# Shaping a nanobody interface on thioredoxin-2

The target is thioredoxin-2 from Pelobates: MIEVYDDDELRDKVKQCAGKLCVITFNSVGCGACKQTTKLLEGLSEQMPDVTFIKVDVKKADEFVQKYKISGVPAFMFLIDGVIAECFQGGNTDYLRKTIERLYSQC

The starting binder is a 115-residue nanobody: QVQLQESGGGLVQAGGSLRLSCAASGSISDDNLRTWYRQAPGKQREWVATMLDDGVTRYASSVEGRFTLSRDNAKNTVYLQMNSLKPEDTAVYYCNLYDDDGNYWGQGTQVTVSS

Here is the predicted structure of the unmutated complex.
Amino acid sequence: MIEVYDDDELRDKVKQCAGKLCVITFNSVGCGACKQTTKLLEGLSEQMPDVTFIKVDVKKADEFVQKYKISGVPAFMFLIDGVIAECFQGGNTDYLRKTIERLYSQC
Amino acid sequence: QVQLQESGGGLVQAGGSLRLSCAASGSISDDNLRTWYRQAPGKQREWVATMLDDGVTRYASSVEGRFTLSRDNAKNTVYLQMNSLKPEDTAVYYCNLYDDDGNYWGQGTQVTVSS
Repeated sequence: MIEVYDDDELRDKVKQCAGKLCVITFNSVGCGACKQTTKLLEGLSEQMPDVTFIKVDVKKADEFVQKYKISGVPAFMFLIDGVIAECFQGGNTDYLRKTIERLYSQC
Repeated sequence: QVQLQESGGGLVQAGGSLRLSCAASGSISDDNLRTWYRQAPGKQREWVATMLDDGVTRYASSVEGRFTLSRDNAKNTVYLQMNSLKPEDTAVYYCNLYDDDGNYWGQGTQVTVSS
């Protein structure tokens, strides 16, 4: 999983996702639900190396947070071919896994 | 607890075919991912192919068009059909099962492709 540290890095990695599924997770330090969802995404990234998984601290992605109205963590943004397909917030690992698998099968 | 057993490895001439099997036993979740990896001596483990729980398959670019992943749900077994084998396909092949409860690995099966 790729970790980025500001909006510029995040934007650059999103551009590299053209023709692919890209999954962005917005986390924060001390978020218990983020630990659980991050563990899932790390496992999936090994099973799906052709998917780009990006992790960013919500406090370091202010441009994206403001533009897409992210109000809590963990939050997830899913892009197909550089276009936003879905977003959601919350620590439901089963829903997260099923969303990723469904979007992966559509690519 | 899940146990995985690979079989079907061996020695084959370039251009030949092999079919690998990975039988899973134990407490297997319905929603599992089945993956093949390979590792040649002195190299990092390399992803080969993944099957989603709905049967959709994805392949590494180095094997796409030559390898086919399939399954038999009654036997909890996935198969990797390897055609048009090349010397660079020589490796130990590992199967993996990933589900909500864990990440499980087989012991590996050797595939050797002679020129």

The site is a largely helical surface. One stretch of the target runs from K39 through Q47 into a loop at M48, P49 and D50. Another carries D94, R97, E101, Y104 and S105. The binder meets them with its three CDR loops and the framework residues Y37 and W47.

All structures and outcomes here come from computation, and no affinity has been measured. Numbering is sequential along each chain, without an antibody scheme. Substitutions are always in the binder, and each mutant is built on and compared with the baseline, the best design so far.

## Target Q47 and its surroundings

L33A/Y98G is predicted to diminish binding. In the baseline, L33 of CDR1 rests on target Q47, while Y98 of CDR3 covers target L40, G43, L44 and Q47 and hydrogen-bonds to the L40 backbone. The mutant has no reliable docked position, plausibly because so much packing surface is gone.

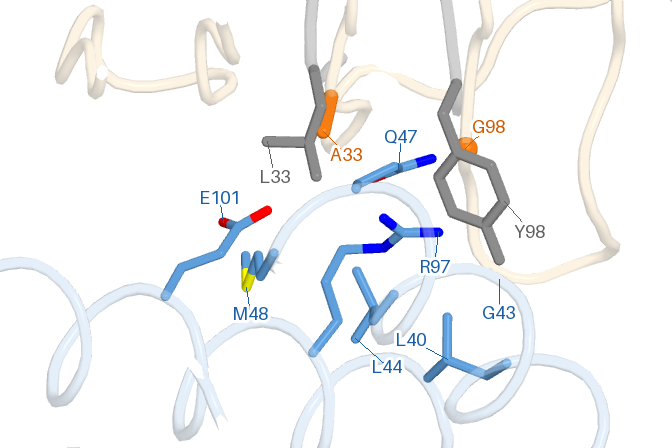
Y98G and L33A near target L40, G43, L44 and Q47, with old side chains gray, new ones orange and target residues blue. The close-ups each come from a single predicted structure, whose polar contacts are dashed; only those that persist from model to model count as bonds in the text.

D31Y/L33N/Y98H/D100Y is also predicted to diminish binding. It removes two aspartates near the acidic target D94, but gives up the salt bridge from D100 to target R97 and makes two packing residues more polar. With no dependable model of the complex, these effects cannot be separated.

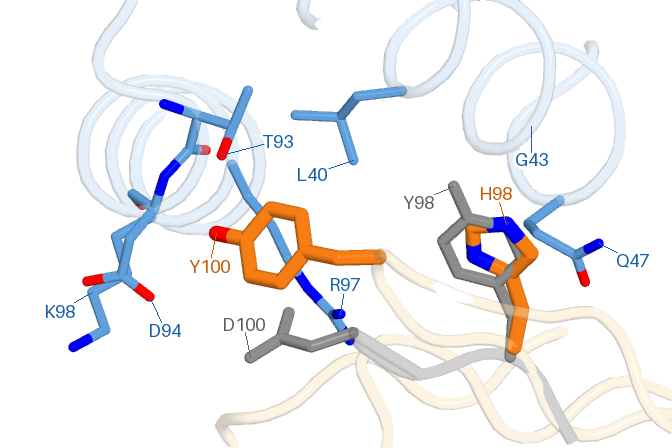
Y98H and D100Y, overlaid on the baseline pose, near target L40, Q47, D94 and R97.

On its own, V56Q diminishes predicted binding. V56 of CDR2 lies against target S105. The longer, polar glutamine may suit this small contact poorly, though its placement is uncertain.

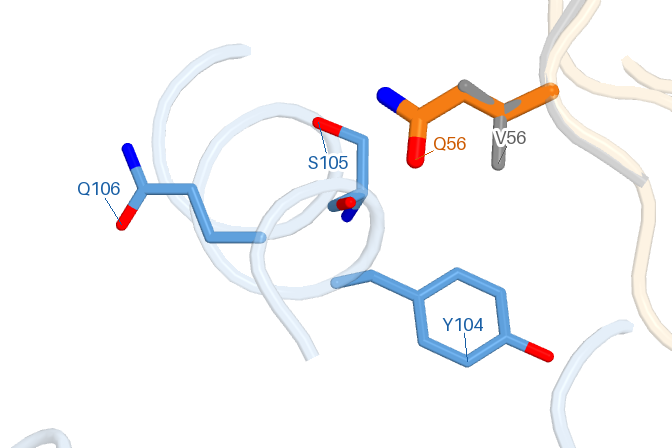
V56Q, overlaid on the baseline pose, beside target Y104, S105 and Q106.

With D99E/N103F, binding is predicted to diminish. Binder D99 only grazes target R97, and binder N103 only grazes target E46 and Q47. Such faint contacts do not explain why the mutant fails to dock convincingly.

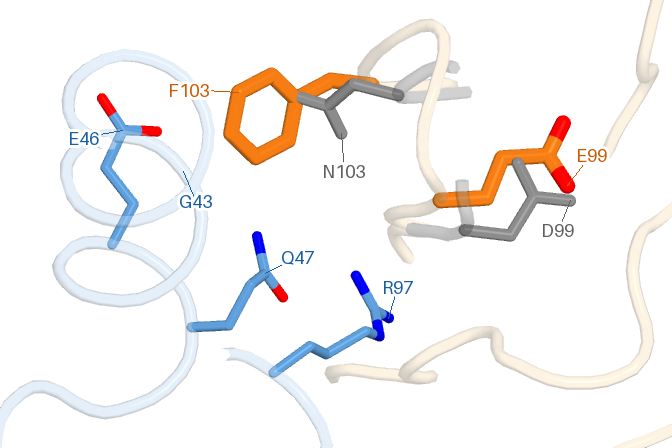
N103F and D99E with target G43, E46, Q47 and R97.

T35N is predicted to diminish binding as well. T35 of CDR1 hydrogen-bonds to target Q47, as do binder Y37 and N96. Asparagine can also form hydrogen bonds, yet no clear pose emerges, suggesting that threonine's shape and reach matter.

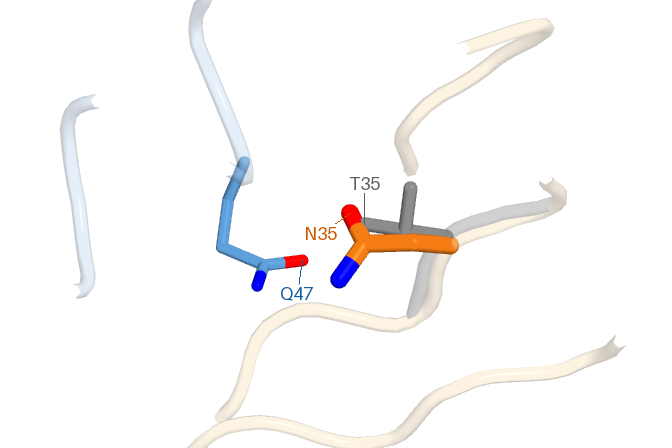
T35N, overlaid on the baseline pose, next to target Q47.

## CDR1 and CDR3 around target R97

D31N/D100G is predicted to boost binding and becomes the baseline. Both aspartates sat near target D94, and replacing them probably relieves repulsion, at the price of the D100 salt bridge to target R97. G100 hardly meets the target, but N31 and binder D99 each gain a backbone hydrogen bond with R97. Binder D101 now pairs with target K39, and binder N103 bonds to target Q47 while binder Y37 stops doing so. Neither substitution can claim the gain alone.

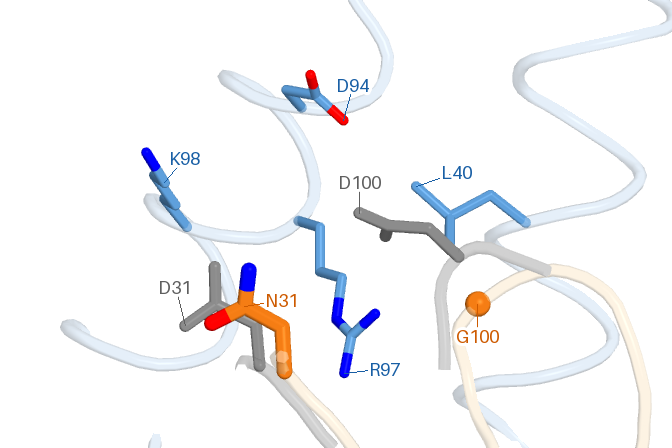
D31N and D100G near target L40, D94 and R97.

G100L/D101G is predicted to diminish binding sharply, and the binder has no well-defined position. Removing the D101 salt bridge to target K39 is one likely cost. Leucine may also crowd a loop where glycine just skimmed target L40 and R97.

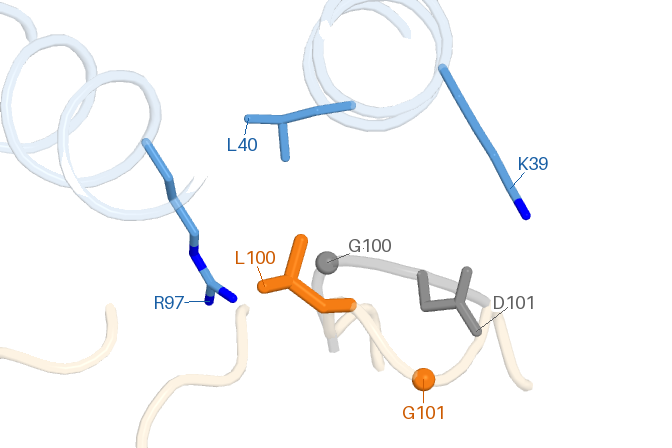
G100L and D101G with target K39, L40 and R97.

For T35P, the prediction is greatly diminished binding, without a trustworthy pose. Proline has no hydroxyl to offer target Q47 and no backbone NH, so it may disturb the local fold as well as the contact.

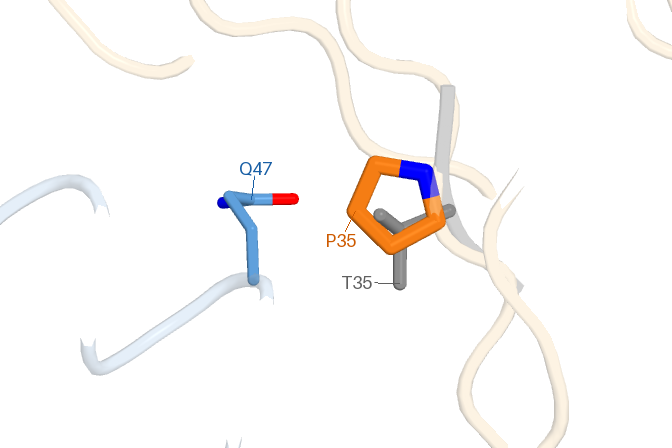
T35P, overlaid on the baseline pose, next to target Q47.

L33Y is predicted to boost binding and is carried forward. Leucine packed only against target Q47. Tyrosine spreads across target L44, Q47, M48, R97 and E101 and hydrogen-bonds to E101, so a ring with a polar tip appears well suited to spanning the two stretches of the site. Binder D53 also gains a salt bridge to target R97, although it now sits near the like-charged E101.

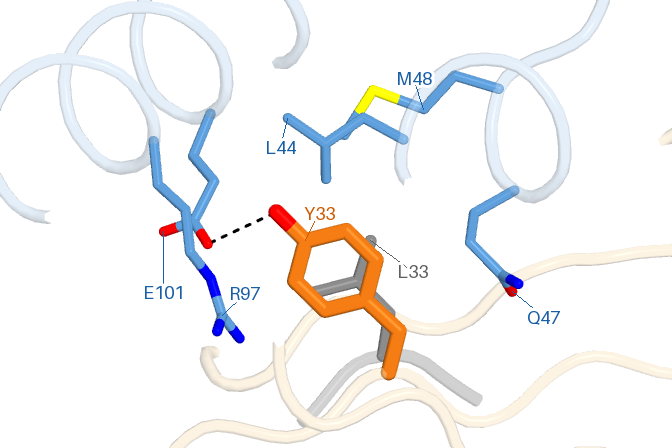
L33Y among target L44, Q47, M48, R97 and E101.

D99T/G100S leaves predicted binding essentially unchanged, so the baseline stays. The old residues barely reached the target, and the new ones make no lasting contact. Binder N31 trades its hydrogen bond with target R97 for packing, and binder D53 loses both its attraction to R97 and its repulsion from target E101. These shifts may roughly cancel.

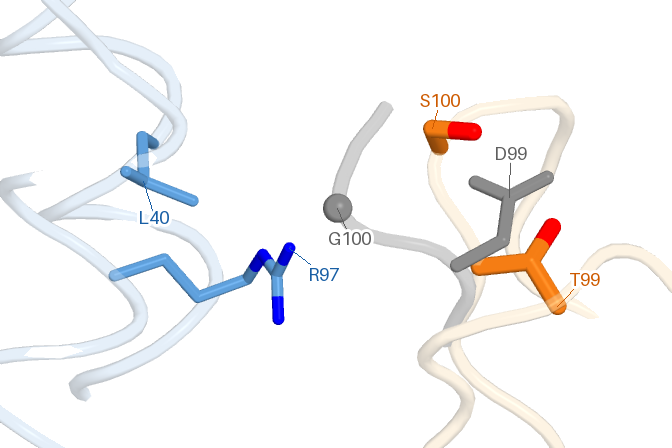
G100S and D99T near target L40 and R97.

T35R/N96A/Y98V/G100E is predicted to diminish binding severely, and the complex cannot be modelled with confidence. It replaces T35 and N96, both hydrogen-bond partners of target Q47, and removes the ring over target G43 and L44. It also returns an acid to position 100. Any of these could contribute.

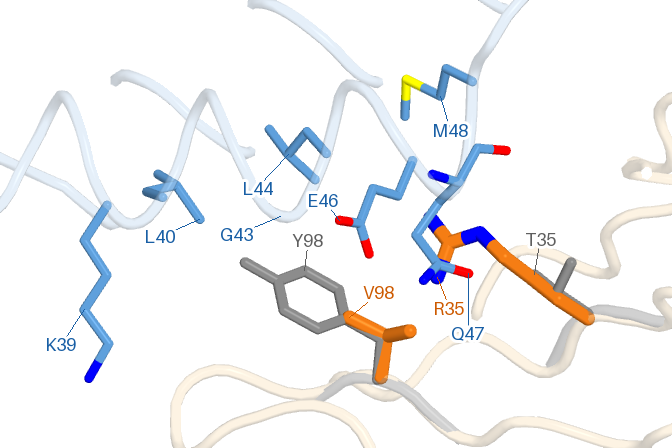
Y98V and T35R, overlaid on the baseline pose, near target G43, L44, E46 and Q47.

## CDR2 and the aromatic contacts

L52Y/R58S/Y98F/D101S is predicted to diminish binding by a wide margin, with no settled pose. In the baseline, L52 and R58 both lean on target Y104. R58 also bonds to the Y104 backbone and pairs with target D50, while D101 pairs with target K39. Losing these salt bridges seems costlier than dropping the Y98 hydroxyl, but that is an inference.

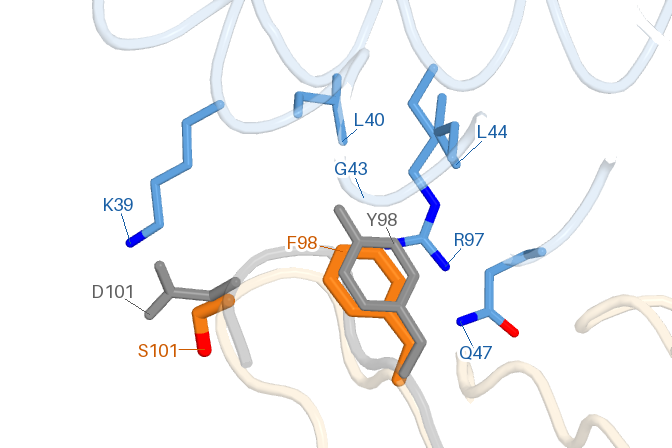
Y98F and D101S, overlaid on the baseline pose, near target K39, G43, L44 and Q47.

L52M/V56S diminishes predicted binding. Methionine keeps the leucine's contact with target Y104 and extends to target M48 and E101, whereas serine loses the valine's light touch on target S105. Binder D54 also comes close to target E101. That repulsion or the lost valine may outweigh the extra packing, but the contacts do not settle it.

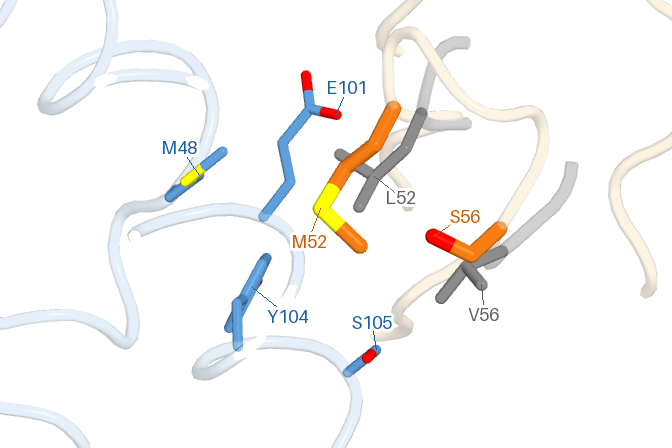
L52M and V56S with target M48, E101, Y104 and S105.

D53T/Y98F is predicted to boost binding strongly, giving a new baseline. D53 was attracted to target R97 but repelled by target E101. Neutral threonine hydrogen-bonds to both and packs against E101, a sensible match for neighboring opposite charges. F98 keeps the tyrosine's contacts with target G43, L44 and Q47 and adds L40. Elsewhere, binder N31 swaps its bond to R97 for packing, and binder D54 approaches E101. The pair shares the credit, and it shows that Y98F is acceptable in this setting.

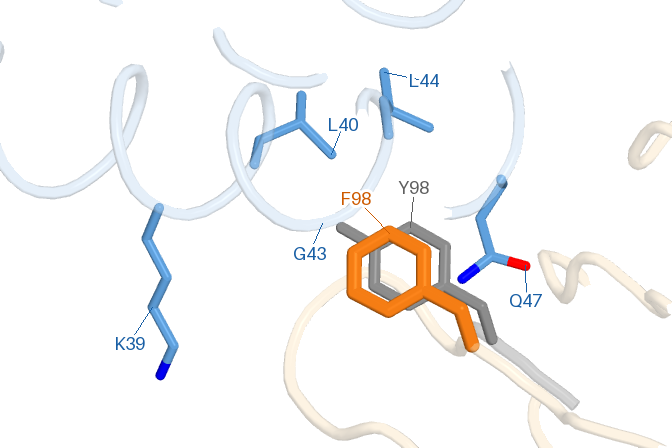
Y98F against target L40, G43, L44 and Q47.

Under T35Q/T50N, predicted binding is greatly diminished and the docking becomes uncertain. T35 hydrogen-bonds to target Q47, while T50 packs on that residue and bonds to its backbone. The larger amides probably cannot reproduce this close fit, in line with the earlier results at position 35.

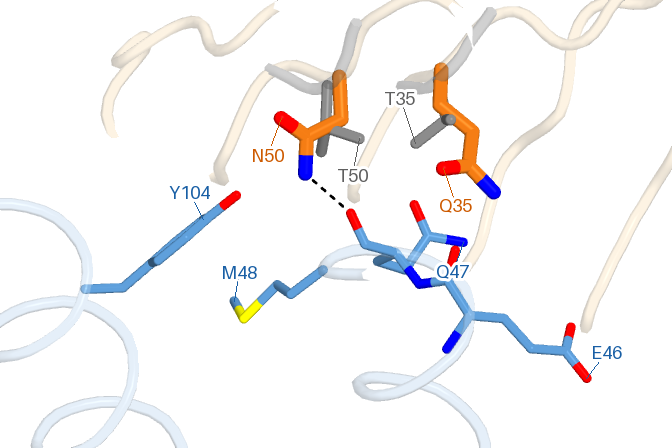
T50N and T35Q near target E46, Q47 and M48.

N31D/D54A/F98W/G100N is predicted to boost binding, and the baseline takes on all four. D31 keeps its packing on target R97 and adds a salt bridge, despite renewed repulsion from target D94. A54 removes a negative charge beside target E101. W98 still covers target G43, L44 and Q47 but gives up L40, which N100 now packs against while making a backbone hydrogen bond with target K39. Binder V56 settles onto target S105, and binder N103 loses its bond to Q47. No single substitution is isolated, but the return of D31 suggests that an acid is workable here when it reaches R97.

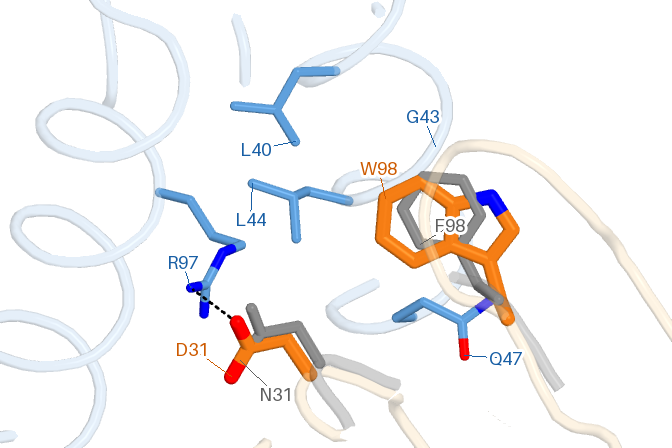
F98W and N31D with target L40, G43, L44, Q47 and R97.

Y33F is predicted to diminish binding. The ring still packs on target L44, Q47, R97 and E101, and also touches M48, but the hydrogen bond to E101 disappears with the hydroxyl. Binder T53 loses its backbone bond with E101 too, and binder D31 comes near that acid. The hydroxyl therefore seems to contribute something that packing cannot replace.

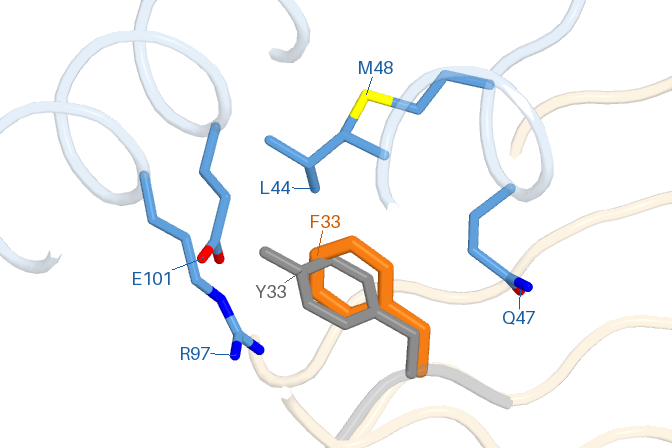
Y33F among target L44, Q47, M48, R97 and E101.

## The whole interface

The best design is the N31D/D54A/F98W/G100N mutant, which differs from the start by L33Y/D53T/D54A/Y98W/D100N. Its interface is modelled with confidence, and its predicted binding is far stronger than that of the starting nanobody.

Its sequence is: QVQLQESGGGLVQAGGSLRLSCAASGSISDDNYRTWYRQAPGKQREWVATMLTAGVTRYASSVEGRFTLSRDNAKNTVYLQMNSLKPEDTAVYYCNLWDNDGNYWGQGTQVTVSS

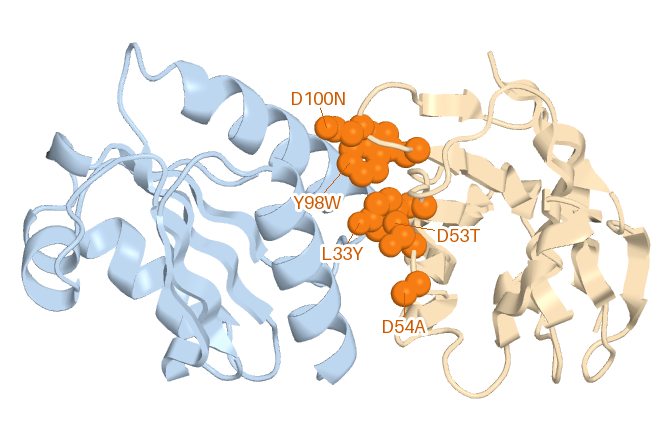
The final complex, with the target pale blue, the binder pale orange and side chains that differ from the start shown as orange spheres.

The predictions favor compact polar partners for target Q47, namely binder T35, T50 and N96, flanked by two aromatic residues. Position 33 does best as tyrosine, which packs between the helices and bonds to target E101. Position 98 suits a large ring over target G43 and L44, and tyrosine, phenylalanine and tryptophan each appear in improved designs.

Around the charged residues, the models favor neutral T53 between target R97 and E101, with uncharged residues at binder positions 54 and 100. Acids fit where they find a partner, as binder D31 does with target R97 and binder D101 with target K39. The edges retain binder L52 and R58 on target Y104, V56 on target S105, and framework Y37 and W47 on target E46, P49 and D50.

The predictions argue against replacing T35, putting glutamine at 56 or removing the Y33 hydroxyl. Less directly, since the evidence comes from combined substitutions, they disfavor shrinking position 98, giving up D101 and leaving unpaired acids near target D94 or E101.